# Designing a nanobody against chorismate mutase

The target is a bacterial chorismate mutase: MASLIEVDMRVRGIRGAISAAENTRESILEATRELLQAILDANQITEFDDIVSAVFTTSPDLTACFPAEAARGLGMNEVPLLCASEIAVPNSLPSCIRVLFHVNTTKSQKEIRHIYLGEAARLRPDMTSAQ

The starting nanobody, numbered sequentially along its chain: QVQLQESGGGLVQAGGSLRLSCAASGHTFRIIYMGWFRQAPGKEREFVGAIFMKTGRTSYADSVKDRFTISRDNAKNTVYLEMNNLKPEDTAVYYCAALAVEDSGGKYRGGEYYWGQGTQVTVSS

Here is the predicted structure of the unmutated complex.
């Protein structure tokens, strides 16, 4: 008889960002799909039911489609998704797709892996410190 | 812990070519994304290009598109940067970077980027 182990599930946020090659549907969806797969892989998310929600933003120069389409293309059909435009702060990173996931997980805050790819790697808070 | 070792840097005349390599080593890891950044004196480190190790899809900064090519050798955990038609503006220290997941006991430790020590590329006019 296997014993039940009580697991402390909590909601954690996961941030990610990537740059798109150009303002086209194909480029936006490809970049978003790659970002999402990296997030899922690095955080060991295998069940979409564990994803509470995801919020996407694009920099104002990316308007050709909703990046959330890539999430639906990966099978996140029951996950609430929202797309918005990012605040147009002067000198902010152009051609940038950002996402904020909320997931049910047993991982602690420090175990969560935030994923910044390509030009967006400079958005990591610790890019100026030694590793 | 993952360690990255760049090689292949050097001095080259404008219009020339150079090939950099970056080999990843360490204990029990899987690389998701690997690529190249560069930093010229007095400038911020900038993205050059990268490859997703599973799919082989590449992306490049606009300034090097059509001149630089990234390829991989998954068996060796190695990526290559072929730089063609080099310009004086390409002069920089080139850093290899990798996003890796350590596969130890089913628990993840930080999704930190690992960085190489850098290799100098100098393009003379």
């Amino acid at each position: 008889m296997a014993s039940l182990i009580e697991v402390d599930m909590r909601v954690r946020g996961i941030r990610g960002a990537i740059s798109a090659a150009e303002n086209t549907r194909e480029s936006i969806l490809e970049a978003t799909r790659e970002l999402l797969q990296a997030i899922l892989d690095a955080n060991q998310i295998t069940e979409f039911d564990d994803i509470v929600s995801a919020v996407f933003t694009t920099s104002p120069d990316l308007t050709a489609c909703f990046p959330a389409e890539a999430a639906r293309g990966l099978g996140m059909n029951e996950v609430p998704l929202l797309c918005a435009s990012e605040i147009a702060v002067p000198n902010s990173l152009p051609s940038c797709i950002r996402v904020l996931f909320h997931v049910n997980t047993t991982k602690s805050q420090k175990e969560i892996r935030h994923i910044y790819l390509g030009e967006a790697a400079r958005l990591r808070p610790d890019m100026t410190s030694a590793q | 812990q993952v360690q990255l070792q760049e090689s292949g840097g050097g001095l080259v005349q404008a219009g020339g070519s150079l090939r950099l390599s970056c080999a990843a080593s360490g204990h029990t890891f899987r690389i998701i994304y690997m690529g190249w950044f560069r930093q010229a004196p007095g400038k911020e480190r900038e993205f050059v290009g990268a490859i997703f190790m599973k799919t082989g899809r590449t992306s490049y900064a606009d300034s090097v598109k059509d001149r630089f090519t990234i390829s991989r050798d998954n068996a060796k955990n190695t990526v290559y940067l072929e730089m063609n038609n080099l310009k004086p503006e390409d002069t920089a220290v080139y850093y290899c970077a990798a996003l890796a997941v350590e596969d130890s006991g089913g628990k993840y430790r930080g999704g930190e980027y690992y960085w190489g020590q850098g290799t100098q590329v100098t393009v003379s006019s």

All structures and binding effects below are computed, not measured.

## Round 1: F52→V + R57→Q + Y113→F

In the binder's CDR2, F52 rests against target E34 and L117, while R57 forms salt bridges with E30 and E34. In CDR3, Y113 hydrogen-bonds to the target's Y116 backbone and contacts A121 and R124.

Predicted affinity decreases sharply, and no reliable pose emerges. Losing aromatic surface and a positive charge beside an acidic helix may be responsible, but the substitutions cannot be judged separately.

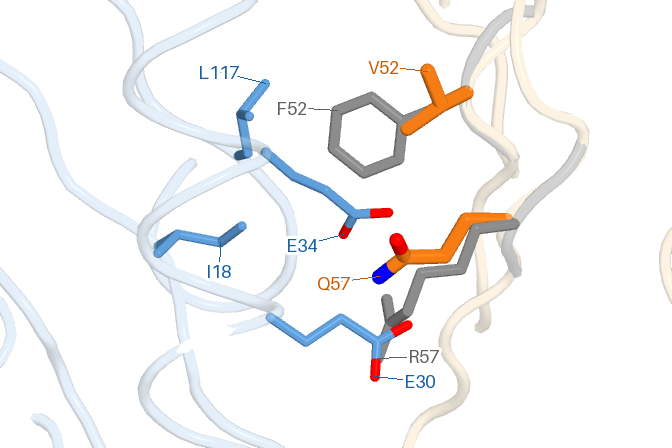
R57→Q and F52→V overlaid on the earlier pose near target E30, E34 and L117, with old side chains gray, new ones orange and target residues blue. In every panel, a dashed line is a polar contact in that particular model; the text goes by what most predictions agree on, which may be fewer bonds.

## Round 2: Y33→F + G110→L

Binder Y33, in CDR1, lies against target L117 and hydrogen-bonds to the G118 backbone. In CDR3, G110 makes a backbone hydrogen bond to target R113.

The pair is strongly disfavored by the calculation, which cannot place the binder with confidence. Phenylalanine lacks tyrosine's hydroxyl, and leucine may crowd the loop; either could contribute.

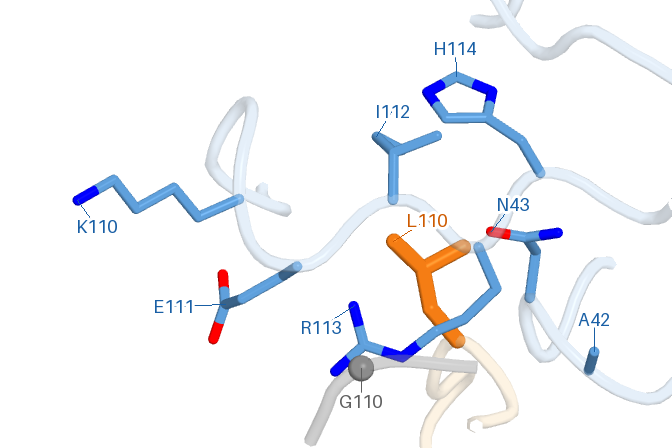
G110→L overlaid on the earlier pose near target E111 and R113.

## Round 3: I32→R

Binder I32, in CDR1, sits against A38, D41 and A42 on a target helix.

The variant is predicted to bind much more weakly and has no dependable pose. Although arginine could pair with D41, the patch formed by the alanines probably suits a compact hydrophobic side chain better.

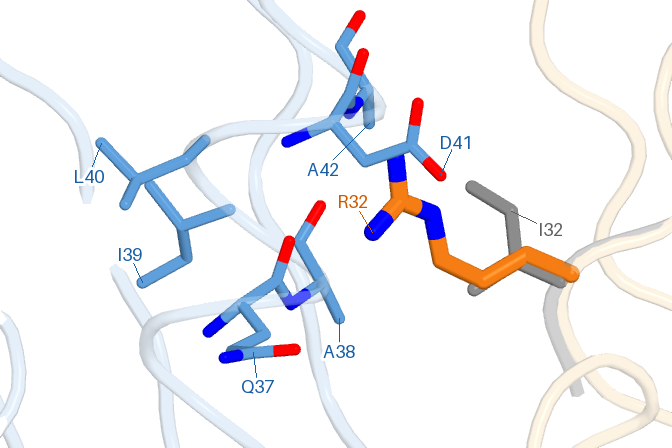
I32→R overlaid on the earlier pose near target A38, D41 and A42.

## Round 4: F52→N + R57→K + K107→D

Binder F52 and R57 again give way where they meet target L117, E30 and E34. Binder K107, in CDR3, has no stable contact.

The modelled interface deteriorates severely, leaving the pose uncertain. Lysine preserves the charge at 57, but that is not enough in this combination. Polar asparagine may be a poor partner for L117.

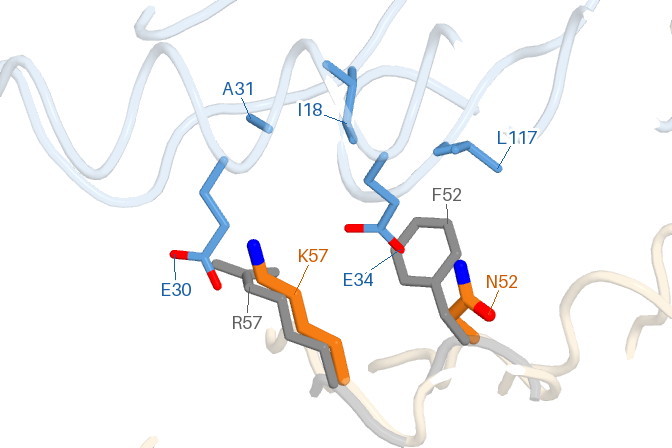
R57→K and F52→N near target E30, E34 and L117.

## Round 5: F52→L + G106→N

Binder F52 spans target E34 and L117, whereas G106 in CDR3 has no lasting contact.

Predicted affinity decreases greatly. The pose shifts: L52 touches target E34 and A38 but loses L117, and N106 remains unengaged. Binder F37 also leaves target A121, and gains such as a hydrogen bond from binder R30 to the D41 backbone do not compensate. Leucine may lack the ring's reach, though its effect is not isolated.

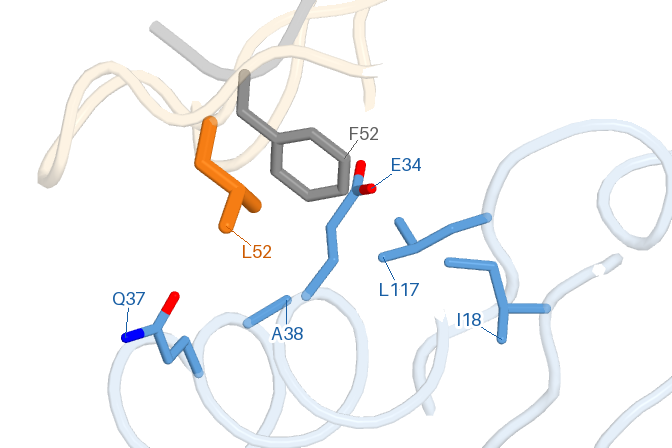
F52→L near target E34, A38 and L117.

## Round 6: Y33→A

Only binder Y33 changes, where it meets target L117 and the G118 backbone.

The calculation heavily disfavors alanine and finds no convincing pose. Removing both ring and hydroxyl likely takes away an anchor that combines hydrophobic packing with a directional hydrogen bond.

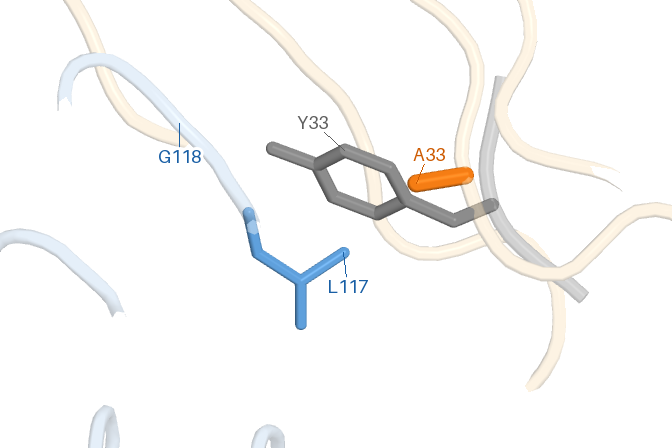
Y33→A beside target L117 and G118.

## Round 7: Y33→I + K107→L + R109→K

Binder Y33 contacts target L117 and G118. In CDR3, K107 is unengaged and R109 only grazes target E111 and R113.

This design is predicted to bind far more weakly, with its placement unresolved. Isoleucine cannot supply tyrosine's side-chain hydrogen bond, which fits the earlier results at 33, but the CDR3 substitutions may share responsibility.

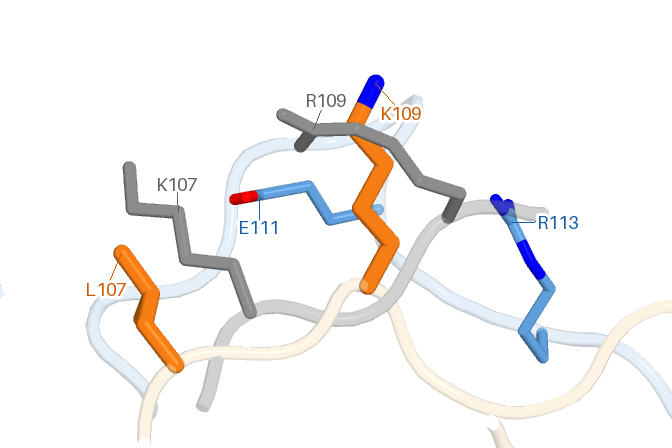
R109→K and K107→L near target E111 and R113.

## Round 8: L99→W

Binder L99, in CDR3, meets I115 on a target strand.

With tryptophan, the modelled interface deteriorates drastically and no trustworthy pose remains. Both residues are hydrophobic, so shape is the likely problem: the indole may not fit where leucine does.

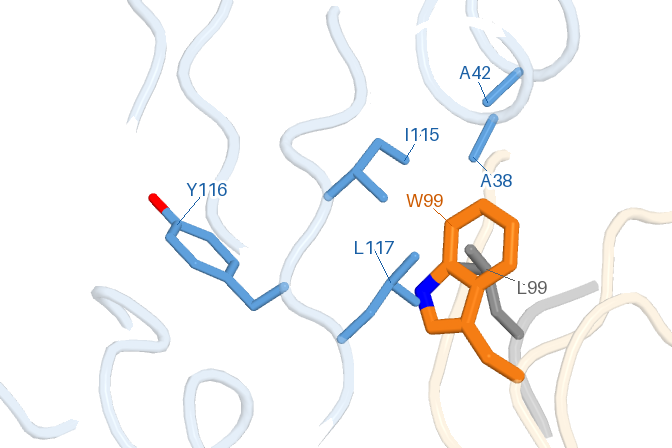
L99→W near target A38, A42, I115 and L117.

## Round 9: F52→Y + L99→P + Y108→F

Binder F52 contacts target E34 and L117, and L99 contacts I115. In CDR3, Y108 leans on target Q44 and makes a backbone hydrogen bond to R113.

A large decrease in predicted affinity follows, again without a reliable pose. Proline could distort the base of CDR3, or the added hydroxyl at 52 could fit poorly; no single cause is established.

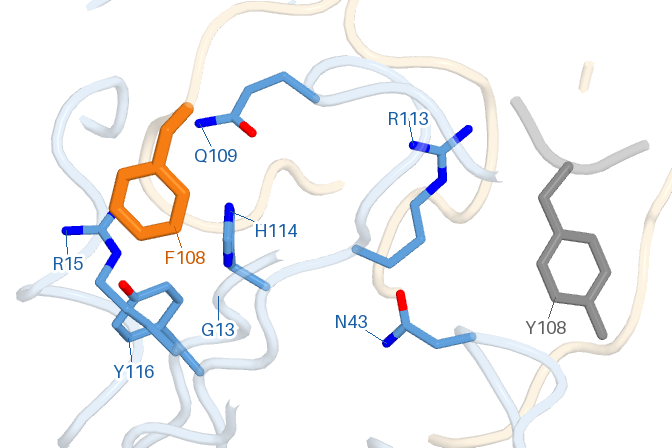
Y108→F overlaid on the earlier pose near target N43, R113 and Y116.

## Round 10: G106→Y

Binder G106 makes no steady contact with the target.

Predicted affinity is essentially unchanged, and the starting nanobody remains the best design so far. Y106 finds no partner either, so this position probably faces solvent. Its tolerance of bulk points toward F52→L as the cause of the loss in round 5.

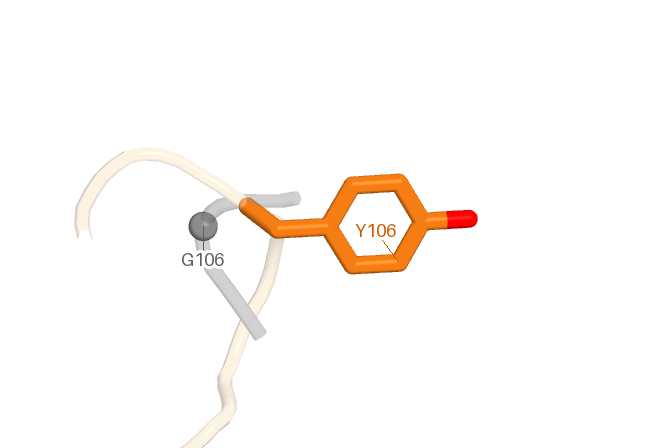
G106→Y, with no target residue close enough to be drawn.

## Round 11: T55→V + Y108→E + G111→H

Binder T55, in CDR2, brushes target E34. Y108 engages target Q44 and R113, and G111 lightly touches R113, H114 and R124.

The combination is strongly disfavored by the calculation. The pose moves, and none of the new residues holds a contact. Histidine may disturb a turn that depends on glycine, although the other substitutions could also matter.

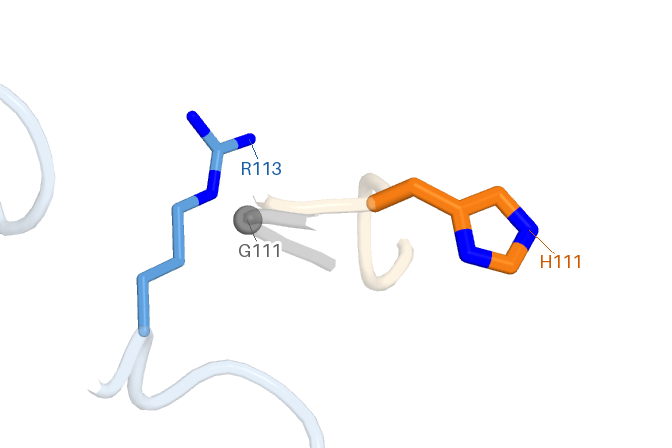
G111→H near target R113.

## Round 12: R30→H + Y113→F

Binder R30, in CDR1, forms a salt bridge with target D41. Y113 hydrogen-bonds to the target's Y116 backbone and touches A121 and R124.

The modelled interface improves, making this the best design so far, and both substitutions are carried forward. H30 has no steady contact, while F113 lies against target L117 and R124. Hydrophobic packing may offset the lost polar bonds, but neither substitution can claim the gain alone. Y113→F was also present in round 1, suggesting that the CDR2 changes caused that loss.

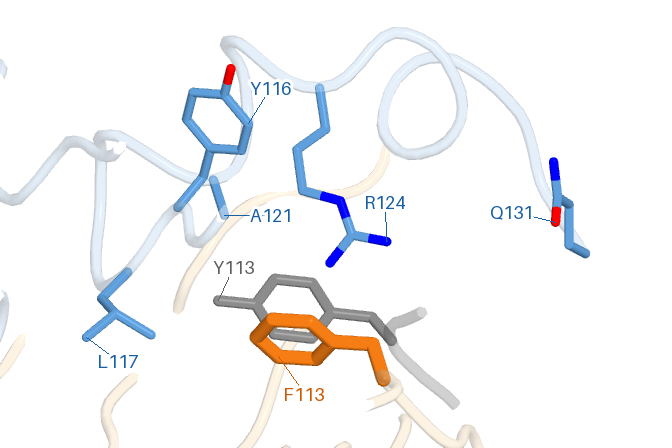
Y113→F near target Y116, L117, A121 and R124.

## Round 13: D103→N + G106→Y + F113→Y

Binder D103 and G106, both in CDR3, have no stable contacts. F113 rests on target L117 and R124.

The variant is predicted to bind about as tightly as the best design so far, which is retained. N103 and Y106 are unengaged. Y113 regains the hydrogen bond to target Y116 and keeps R124, but loses L117. Either aromatic residue appears acceptable here.

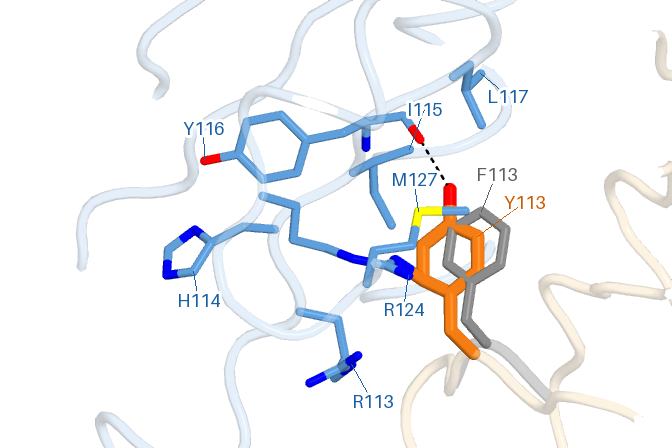
F113→Y near target Y116, L117 and R124.

## Round 14: R109→Y

In the best design so far, binder R109 only skims target Q44.

Predicted affinity increases, and Y109 is carried forward. Tyrosine makes similarly faint contact, so its own packing does not explain the gain. However, neighboring binder G110 acquires a backbone hydrogen bond to Q44, suggesting that the loop settles differently.

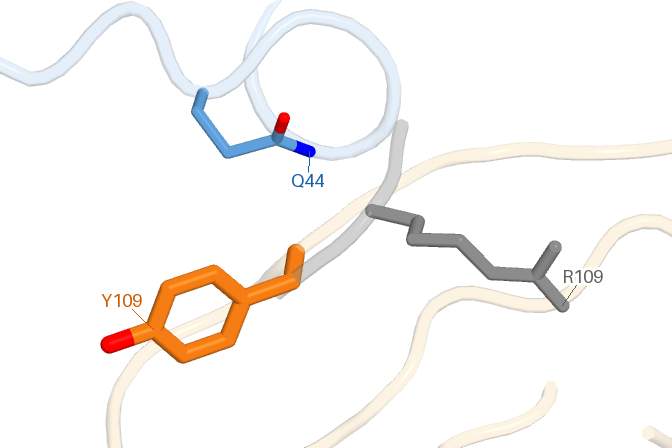
R109→Y near target Q44, with the old and new binders superposed.

## Round 15: M53→W + Y108→E + G110→P

Binder M53, in CDR2, has no steady contact. Y108 now lies against target D41, and G110 makes a backbone hydrogen bond to Q44.

The combination is favored by the calculation and is kept. W53 stays unengaged, E108 touches target Q44 despite the like charge of nearby D41, and P110 packs against target E111 and R113. Binder H30 gains a hydrogen bond to D41 and I32 gains contact with A42, while R57 loses its packing against E34.

Proline may steady the loop, but credit cannot be divided. Y108→E also appeared in round 11, so its effect may depend on its surroundings.

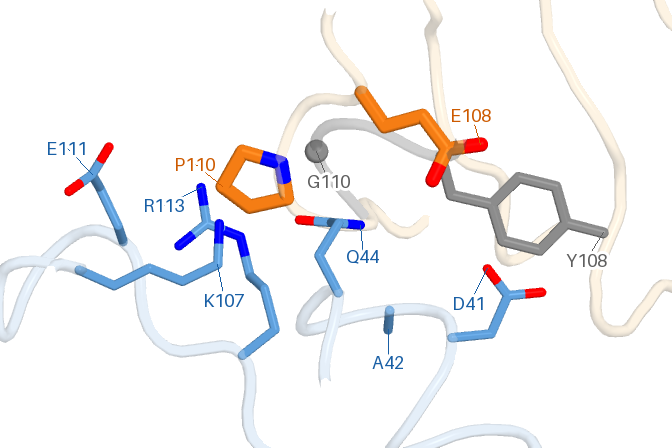
G110→P and Y108→E near target D41, Q44, E111 and R113.

## What the predictions favor

The best design overall comes from round 15. It carries R30→H + M53→W + Y108→E + R109→Y + G110→P + Y113→F, has a confidently modelled interface, and is predicted to bind far more tightly than the starting nanobody.

Its sequence is: QVQLQESGGGLVQAGGSLRLSCAASGHTFHIIYMGWFRQAPGKEREFVGAIFWKTGRTSYADSVKDRFTISRDNAKNTVYLEMNNLKPEDTAVYYCAALAVEDSGGKEYPGEFYWGQGTQVTVSS

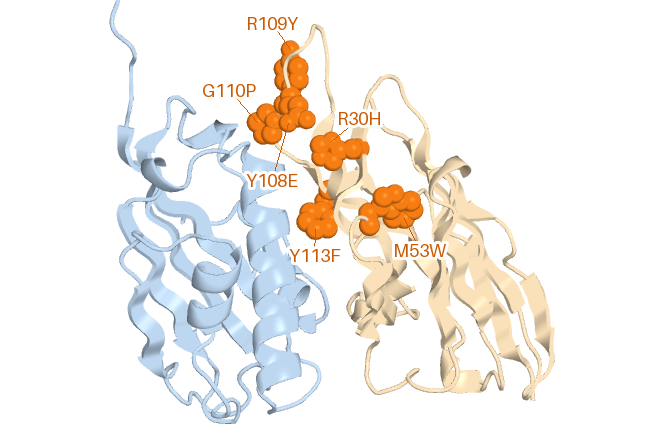
The final complex, with the target pale blue, the binder pale orange and side chains that differ from the start as orange spheres.

The predictions favor a core of well-fitted hydrophobic residues: compact I32 against the target's A38 and A42, L99 against I115, and Y33 against L117, where it also bonds to the G118 backbone. Single substitutions give these binder positions the clearest support. F52 adds a ring across target E34 and L117, while framework F37 and F47 cover A121 and G118–E119.

Around this core, the final model pairs polar partners: binder H30 with target D41, T55 with E34, R57 with E30, and E112 with R113. Backbone hydrogen bonds from Y109 and G111 tie CDR3 to target Q44, A42 and R113, with P110 packed alongside.

The calculations argue against a long charged residue at binder position 32, a very bulky one at 99, or trimming Y33. Replacing F52 or R57 also looks risky, although each was changed only in combination. Position 106 appears tolerant, 113 seems to accept phenylalanine or tyrosine, and the CDR3 stretch around 109 looks the most promising place to vary.